The target is a MarR-type helix-turn-helix domain protein from the Terrabacteria group. Its site is a largely helical surface that mixes hydrophobic side chains with polar and charged ones.

Target sequence: MKFTLDDSFGFILNRTNTKLKNELSQRFKEYNVTPEQWAVLNRLWEQDGITPKELSESIFKDKPNTNRILEKLQMKELIVRKPHPVDKRAYQIFLTERGWALREQLIPIVIQLLEELTEGIEEHKVIEMKILLNQIYKNIN

Starting design, a 68-residue minibinder with three helices: SPLDEAIEDLERIIRILEEAGGSPETIQKAKDLLEEVKEARDSGDPIRQRRALILAEQFVINQLFFPP

Modelled complex:
Amino acid sequence: MKFTLDDSFGFILNRTNTKLKNELSQRFKEYNVTPEQWAVLNRLWEQDGITPKELSESIFKDKPNTNRILEKLQMKELIVRKPHPVDKRAYQIFLTERGWALREQLIPIVIQLLEELTEGIEEHKVIEMKILLNQIYKNIN
Amino acid sequence: SPLDEAIEDLERIIRILEEAGGSPETIQKAKDLLEEVKEARDSGDPIRQRRALILAEQFVINQLFFPP
């Protein structure tokens, strides 16, 4: 079979990201967690009690999209919203007991996927690749 | 121990970040976290130790996935 592979940076980047998202989605299926929900939970496991604005900035999504994900997580009883102690018009996002417990189930899956994705790649090259991709992202204001 | 493993992981990642030219902010965050894990280990406080381990695991995972 002959086909022309598109060697462009954008094509390679897009298909790699698509594979990562699909693999996460498949492995999270029995926990009813999407990759977008994972990204939010992963940030909250690092530090809950933050606002939706702080969260959206941290995961590089717009605020309406972040709010939609938060609504789904609240419906699953993984988070609660609490009034902000200083800004009466704001609220903070906290993990529930179920939200904290879910971490122990998902983290081993993510670690296993990471090990599979980076098989045959030295760890320093994975970190260098991340640094370079972040610089590319930041080059366009 | 899990805490000793976290210390080794953080030390390794700090060396890689410094050699690869990682951001000073990320390197300093890693160093601050490394110090907290060591202090938690030495404290003998299991709650502090568990929190430090979670933070170290989260940092290491985030170094290997996007976004930064």

Nothing here is measured: structures and binding outcomes alike are computed predictions. Every mutation is in the binder, and each variant is compared with the parent sequence, the best design up to that point.

## Variant 1: Ala20 and Ser23

Leucine goes in place of Ala20, which grazes target Glu128 and Ile131 from helix 1, and glutamate in place of Ser23, a loop residue with no lasting contact. In terms of predicted binding, the pair is an improvement over the parent sequence, and both carry forward. Leu20 rests against target Ile127, Glu128 and Ile131, while Glu23 forms a salt bridge with target Lys138. Fuller packing and charge pairing may both contribute.

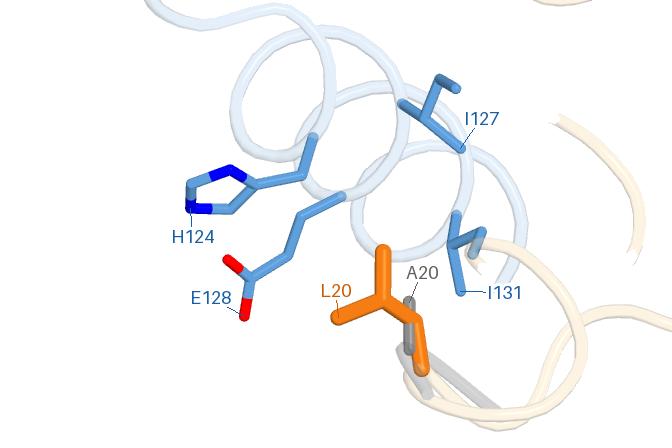
Leucine (orange) in place of Ala20 (gray), with target His124, Ile127, Glu128 and Ile131 in blue. In every panel, a dashed line is a polar contact in that particular model; the text follows the consensus of the predictions, so the two can differ.

## Variant 2: Glu57

The mutation is tryptophan in place of Glu57, a helix 3 residue salt-bridged to target Arg103. The modelled hold on the target is neither tighter nor looser, so the parent sequence stays. Trp57 lies against target Ile107. Nearby packing rearranges, and binder Gln58 loses its hydrogen bond to the backbone of target Asn42. Hydrophobic gains may roughly offset polar losses.

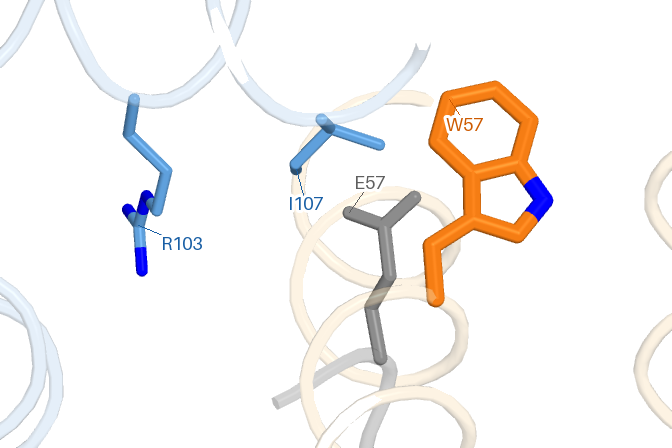
Tryptophan in place of Glu57, with target Arg103 and Ile107.

## Variant 3: Gln63

Histidine goes in place of Gln63, which hydrogen-bonds to target Lys130 from the end of helix 3. The computed binding outlook is likely neutral, and glutamine stays. His63 still bonds to that lysine, now through backbone, so one polar link probably substitutes for another.

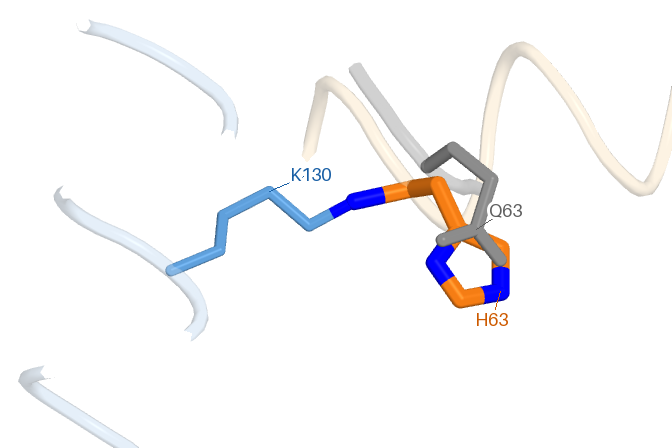
Histidine in place of Gln63, with target Lys130.

## Variant 4: Ile54 and Leu64

This variant has valine in place of Ile54 and phenylalanine in place of Leu64. Ile54, on helix 3, touches target Arg103; Leu64, in the tail beyond it, touches target Leu114, Glu123 and Ile127. Swapped into the parent sequence, the pair leaves predicted binding about the same and is not kept. Val54 retains its contact, while Phe64 trades target Leu114 for Val126. Both positions remain hydrophobic, which may explain the tolerance.

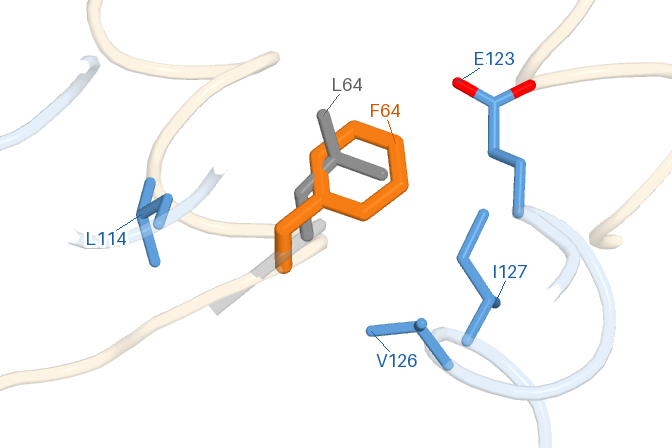
Phenylalanine in place of Leu64, with target Leu114, Glu123, Val126 and Ile127.

## Variant 5: Leu20 and Glu57

Tyrosine goes in place of binder Leu20, which covers target Ile127, Glu128 and Ile131, and leucine in place of Glu57, the partner of target Arg103. I'd call the pair neutral for predicted binding, and the parent sequence stands. Tyr20 meets target His124 and Glu128 but leaves the isoleucines, and Leu57 reaches target Ile107. Some packing appears elsewhere, while binder Gln58 loses hydrogen bonds to target Arg103 and the Asn42 backbone. The exchanges seem to cancel.

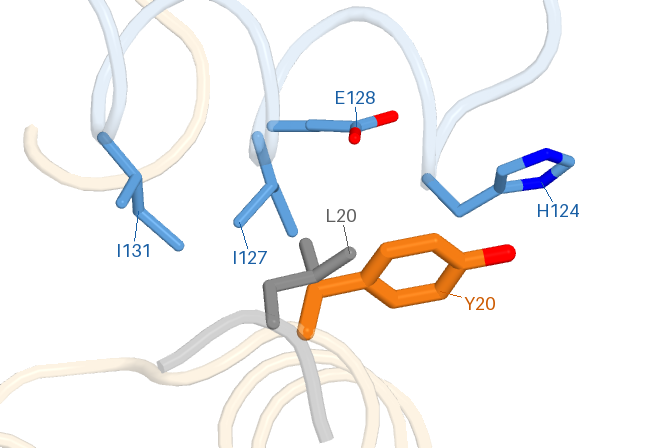
Tyrosine in place of binder Leu20, with target His124, Ile127, Glu128 and Ile131.

## Variant 6: Glu57

Alanine goes in place of Glu57, the residue salt-bridged to target Arg103. For computed binding, this is an improvement over the parent sequence, and it carries forward. Ala57 touches target Ile107, binder Ile54 and Ile61 pick up target Glu104 and Val110 respectively, and binder Asn62 adds a backbone hydrogen bond with target Lys130. Tryptophan and leucine also reach target Ile107, but those variants lose hydrogen bonding at binder Gln58. Alanine plausibly lets the helix settle without that cost.

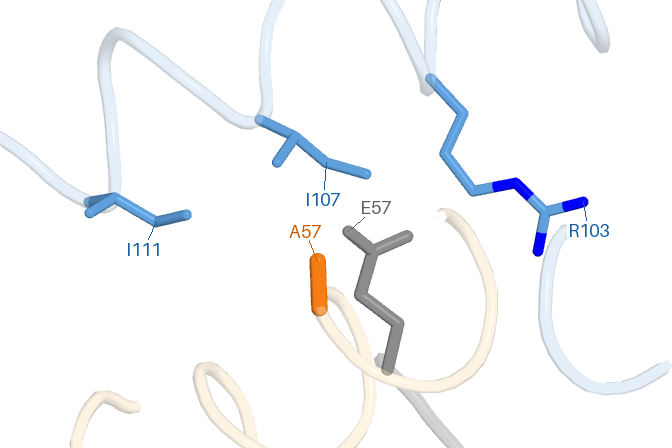
Alanine in place of Glu57, with target Arg103, Ile107 and Ile111.

## Variant 7: Ala57, Ile61, Asn62 and Phe65

The mutations are glutamine in place of Ala57, leucine in place of Ile61, glycine in place of Asn62 and isoleucine in place of Phe65. On helix 3, Ala57 touches target Ile107, Ile61 covers target Ile107, Val110 and Ile111, and Asn62 hydrogen-bonds with target Asn42 and Lys130. In the tail, Phe65 occupies a broad hydrophobic patch including target Leu20, Trp38 and Leu114. The predicted hold on the target is tighter, and all four carry forward.

Gln57 hydrogen-bonds to target Arg103, Leu61 and Gly62 make only glancing contact, and Ile65 meets target Leu20 and Thr118. Binder Arg50 leaves target Glu104 for Trp100, and binder Arg51 bonds to target Gln47 and the Glu46 backbone, though binder Gln58 lets go of target Arg103. The new polar links may outweigh the thinner packing, but no single mutation can take the credit.

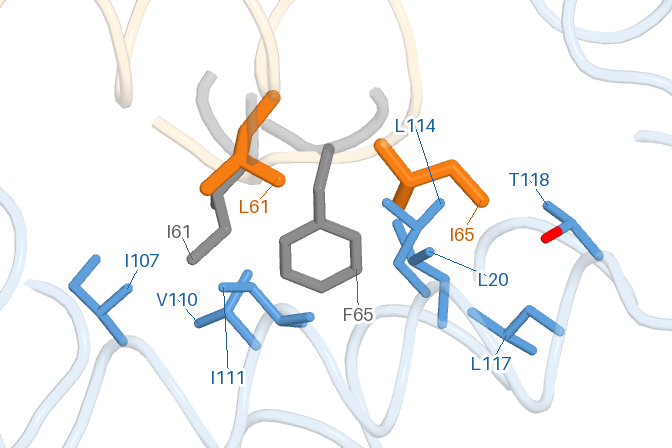
Isoleucine in place of Phe65 and leucine in place of Ile61, with target residues including Leu20, Ile111, Leu114 and Thr118.

## Variant 8: Arg12

Tryptophan goes in place of Arg12, which lies along target Glu123 and salt-bridges to it from helix 1. The modelled binding outlook is strongly negative, so arginine stays. The prediction finds no reliable placement for the binder, leaving no contacts to read. Lost charge pairing is a plausible cause.

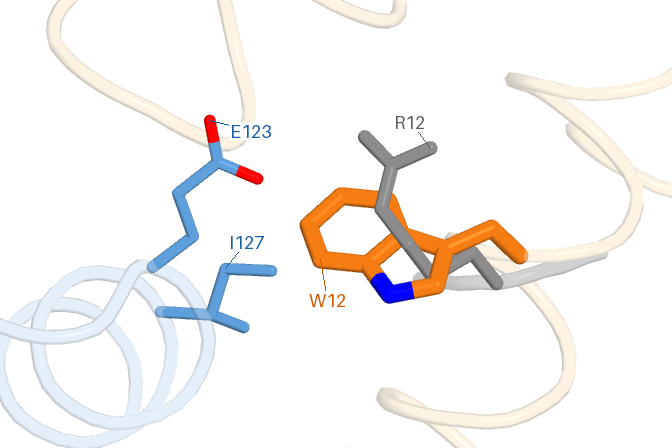
Tryptophan in place of Arg12, with target Glu123 and Ile127.

## Variant 9: Gln58

Asparagine goes in place of Gln58, a helix 3 residue that touches and hydrogen-bonds to target Glu46. Swapped into the parent sequence, the mutation boosts predicted binding and is kept. Asn58 hydrogen-bonds to target Asn42, Glu46 and Arg103. A side chain one methylene shorter apparently positions the same amide better among these polar partners.

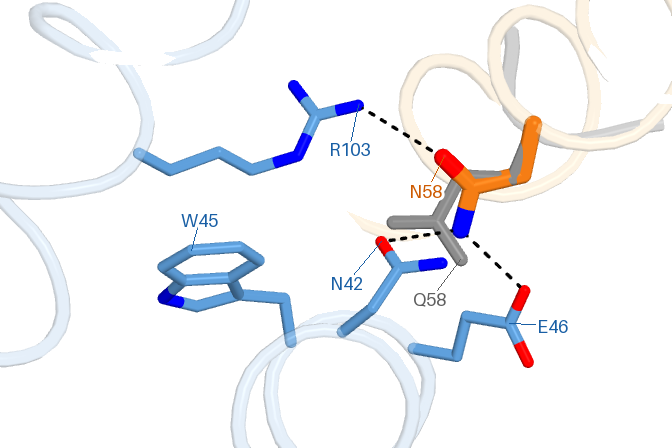
Asparagine in place of Gln58, with target Asn42, Trp45, Glu46 and Arg103.

## Variant 10: Leu20 and Ile54

Asparagine goes in place of binder Leu20, which contacts target Ile127, Glu128 and Ile131, and glutamate in place of Ile54, now against target Trp45, Glu46 and Arg103. I'd call the pair a heavy loser for expected binding, and it is dropped. The binder cannot be placed with confidence. Polar groups probably suit these packing positions poorly, and Glu54 could repel target Glu46, but the effects are not separated.

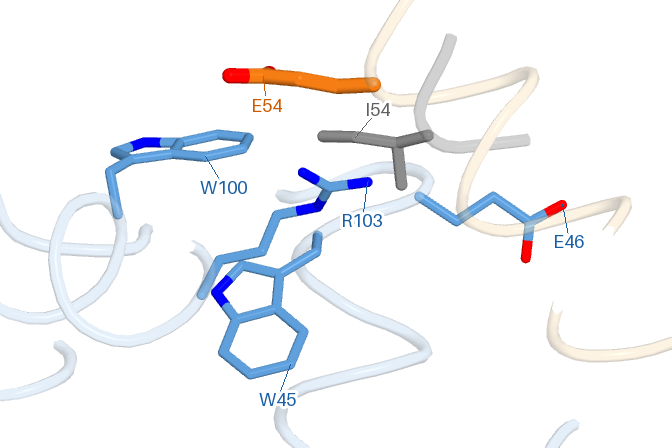
Glutamate in place of Ile54, with target Trp45, Glu46, Trp100 and Arg103.

## Variant 11: Glu23, Asn58, Leu64 and Ile65

This variant has serine in place of Glu23, glutamine in place of Asn58, tyrosine in place of Leu64 and phenylalanine in place of Ile65. Glu23 pairs with target Lys138, Asn58 bonds to target Asn42, Glu46 and Arg103, and both tail residues touch target Leu114 and Val126, among others. In terms of predicted binding, the set is a large step backward from the parent sequence, which stays.

Ser23 loses the salt bridge and Gln58 misses target Arg103. Tyr64 bonds to target Glu123 but leaves Ile127, and Phe65 moves to target Met129. Undoing earlier gains probably contributes, alongside the rearranged tail.

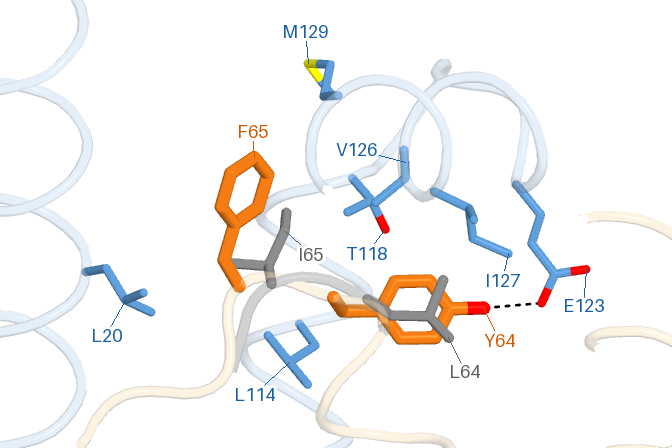
Tyrosine in place of Leu64 and phenylalanine in place of Ile65, with target residues including Leu114, Glu123, Val126 and Met129.

## Variant 12: Arg51, Leu55, Leu64 and Pro67

The mutations are leucine in place of Arg51, tyrosine in place of Leu55, glycine in place of Leu64 and asparagine in place of Pro67. On helix 3, Arg51 bonds to target Gln47 and the Glu46 backbone, and Leu55 touches target Glu46. In the tail, Leu64 sits among target Leu114, Glu123, Val126 and Ile127, and Pro67 brushes target Trp38. The computed hold is far looser, and none is kept.

The binder shifts, with Leu51 on target Trp100 and Tyr55 bonded to the target's Glu46 backbone. Gly64 and Asn67 make no lasting contact. Removing the Leu64 side chain is a likely contributor, though it is not isolated.

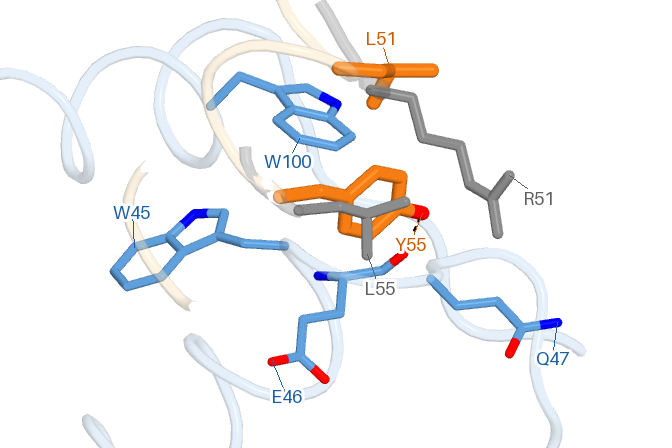
Tyrosine in place of Leu55 and leucine in place of Arg51, with target Trp45, Glu46, Gln47 and Trp100.

## Variant 13: Glu23

Tryptophan goes in place of Glu23, the loop's salt-bridge partner for target Lys138. The predicted binding outlook is strongly negative, so glutamate stays. Trp23 leans on target Ile131 and Asn134, and binder Phe66 loses target Leu113. Added surface contact apparently cannot replace the charge pair.

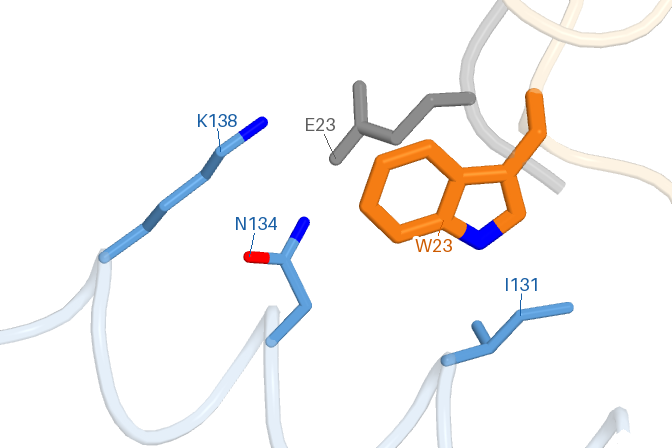
Tryptophan in place of Glu23, with target Ile131, Asn134 and Lys138.

## Variant 14: Ile54, Gln57, Asn58 and Gln63

Helix 3 takes leucine in place of Ile54, tryptophan in place of Gln57, arginine in place of Asn58 and leucine in place of Gln63. The first three old residues all contact target Arg103, and Gln63 bonds to target Lys130. Swapped into the parent sequence, the set severely impairs modelled binding and is discarded. No trustworthy arrangement emerges, so contacts cannot explain the result. A long, positive Arg58 might crowd and repel target Arg103.

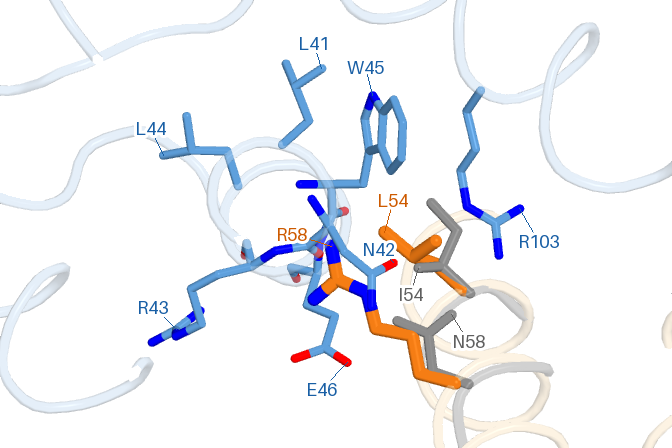
Leucine in place of Ile54 and arginine in place of Asn58, laid onto the parent sequence's pose, with target residues including Asn42, Trp45, Glu46 and Arg103.

## Variant 15: Glu23 and Leu64

Threonine goes in place of Glu23, which pairs with target Lys138, and valine in place of Leu64, which touches target Leu114, Glu123, Val126 and Ile127. I'd call this a loser for predicted binding by a wide margin, and the parent sequence stands. Thr23 only skims the lysine, Val64 keeps just target Leu114, and binder Gln63 releases target Lys130. Lost charge and shorter reach may both matter.

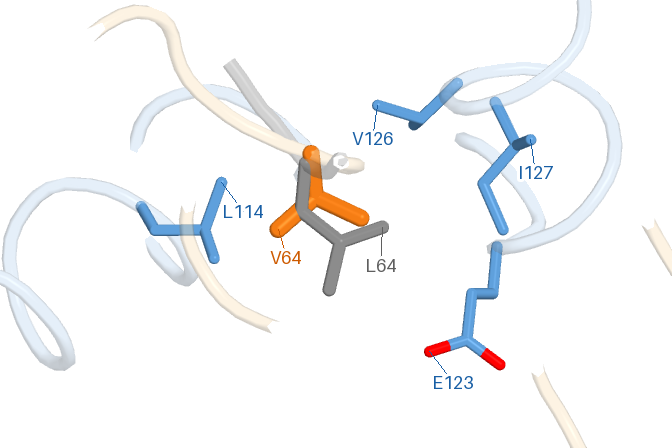
Valine in place of Leu64, with target Leu114, Glu123, Val126 and Ile127.

## Variant 16: Gln57, Leu61, Gln63 and Leu64

Tyrosine goes in place of each of Gln57, Gln63 and Leu64, and tryptophan in place of Leu61. The glutamines bond to target Arg103 and Lys130 respectively, Leu61 sits loosely near target Ile111, and Leu64 nestles between target Leu114 and Ile127. For computed binding, this is a large step backward, and the set is dropped.

The binder moves, bringing Tyr57 to target Ile107 and Trp61 to target Ile111 and Glu115. Tyr63 and Tyr64 find no stable partner, and binder Ile65 and Phe66 lose some packing. The combined aromatic bulk may pry the tail away.

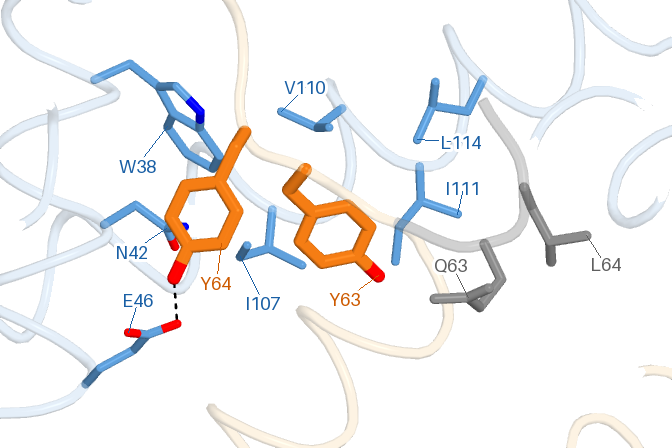
Tyrosine in place of Leu64 and of Gln63, with the old binder laid onto the new pose near target residues including Trp38, Asn42, Val110 and Leu114.

## Variant 17: Arg12

Methionine goes in place of Arg12, which touches and salt-bridges to target Glu123. The expected hold on the target is far looser, and arginine stays. Met12 still touches that glutamate but cannot pair with its charge, while binder Ile16 and Ile65 each lose some packing. Together with the tryptophan result, this suggests that the positive charge matters here.

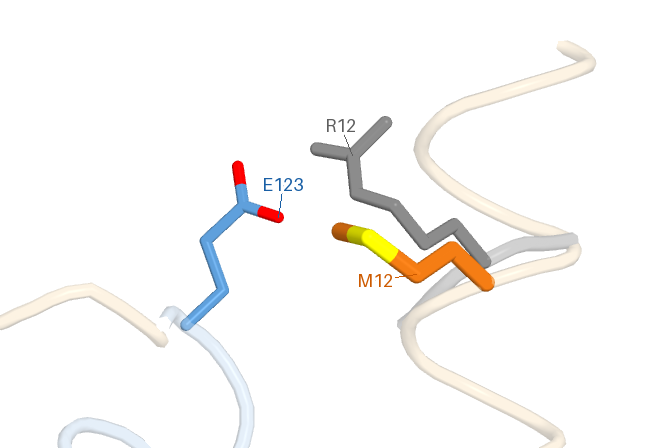
Methionine in place of Arg12, with target Glu123.

## The resulting design

Variant 9 is the best overall, with a confidently modelled interface and far better predicted binding than the start. It differs from the starting design by carrying Leu20, Glu23, Gln57, Asn58, Leu61, Gly62 and Ile65.

Final sequence: SPLDEAIEDLERIIRILEELGGEPETIQKAKDLLEEVKEARDSGDPIRQRRALILAQNFVLGQLIFPP

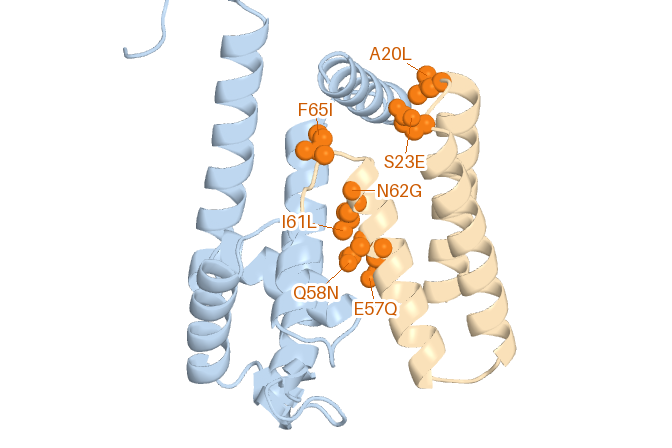
The whole final complex, with the target pale blue, the binder pale orange and side chains that differ from the start as orange spheres.

## What this target wants

On helix 1 and the following loop, the predictions favor hydrophobic packing flanked by complementary charges. Binder Ile16 and Leu20 cover the surface around target Ile127, while binder Arg12 and Glu23 pair with target Glu123 and Lys138.

On helix 3, they favor a branched hydrophobic residue at binder position 54 and a short amide at 58, among target Asn42, Glu46 and Arg103. Binder Arg51, Gln57 and Gln63 add hydrogen bonds, although their individual worth is less certain. Position 57 needs no salt bridge, since alanine outperforms glutamate there.

In the tail, they favor hydrophobic side chains, with binder Leu64, Ile65 and Phe66 gathered around target Leu114. Phenylalanine appears tolerated at 64, whereas glycine, valine and tyrosine occur there only in combinations that fare much worse.

The predictions argue against removing the charges at binder positions 12 and 23, making 20 and 54 polar together, and loading helix 3 and the tail with several bulky residues at once.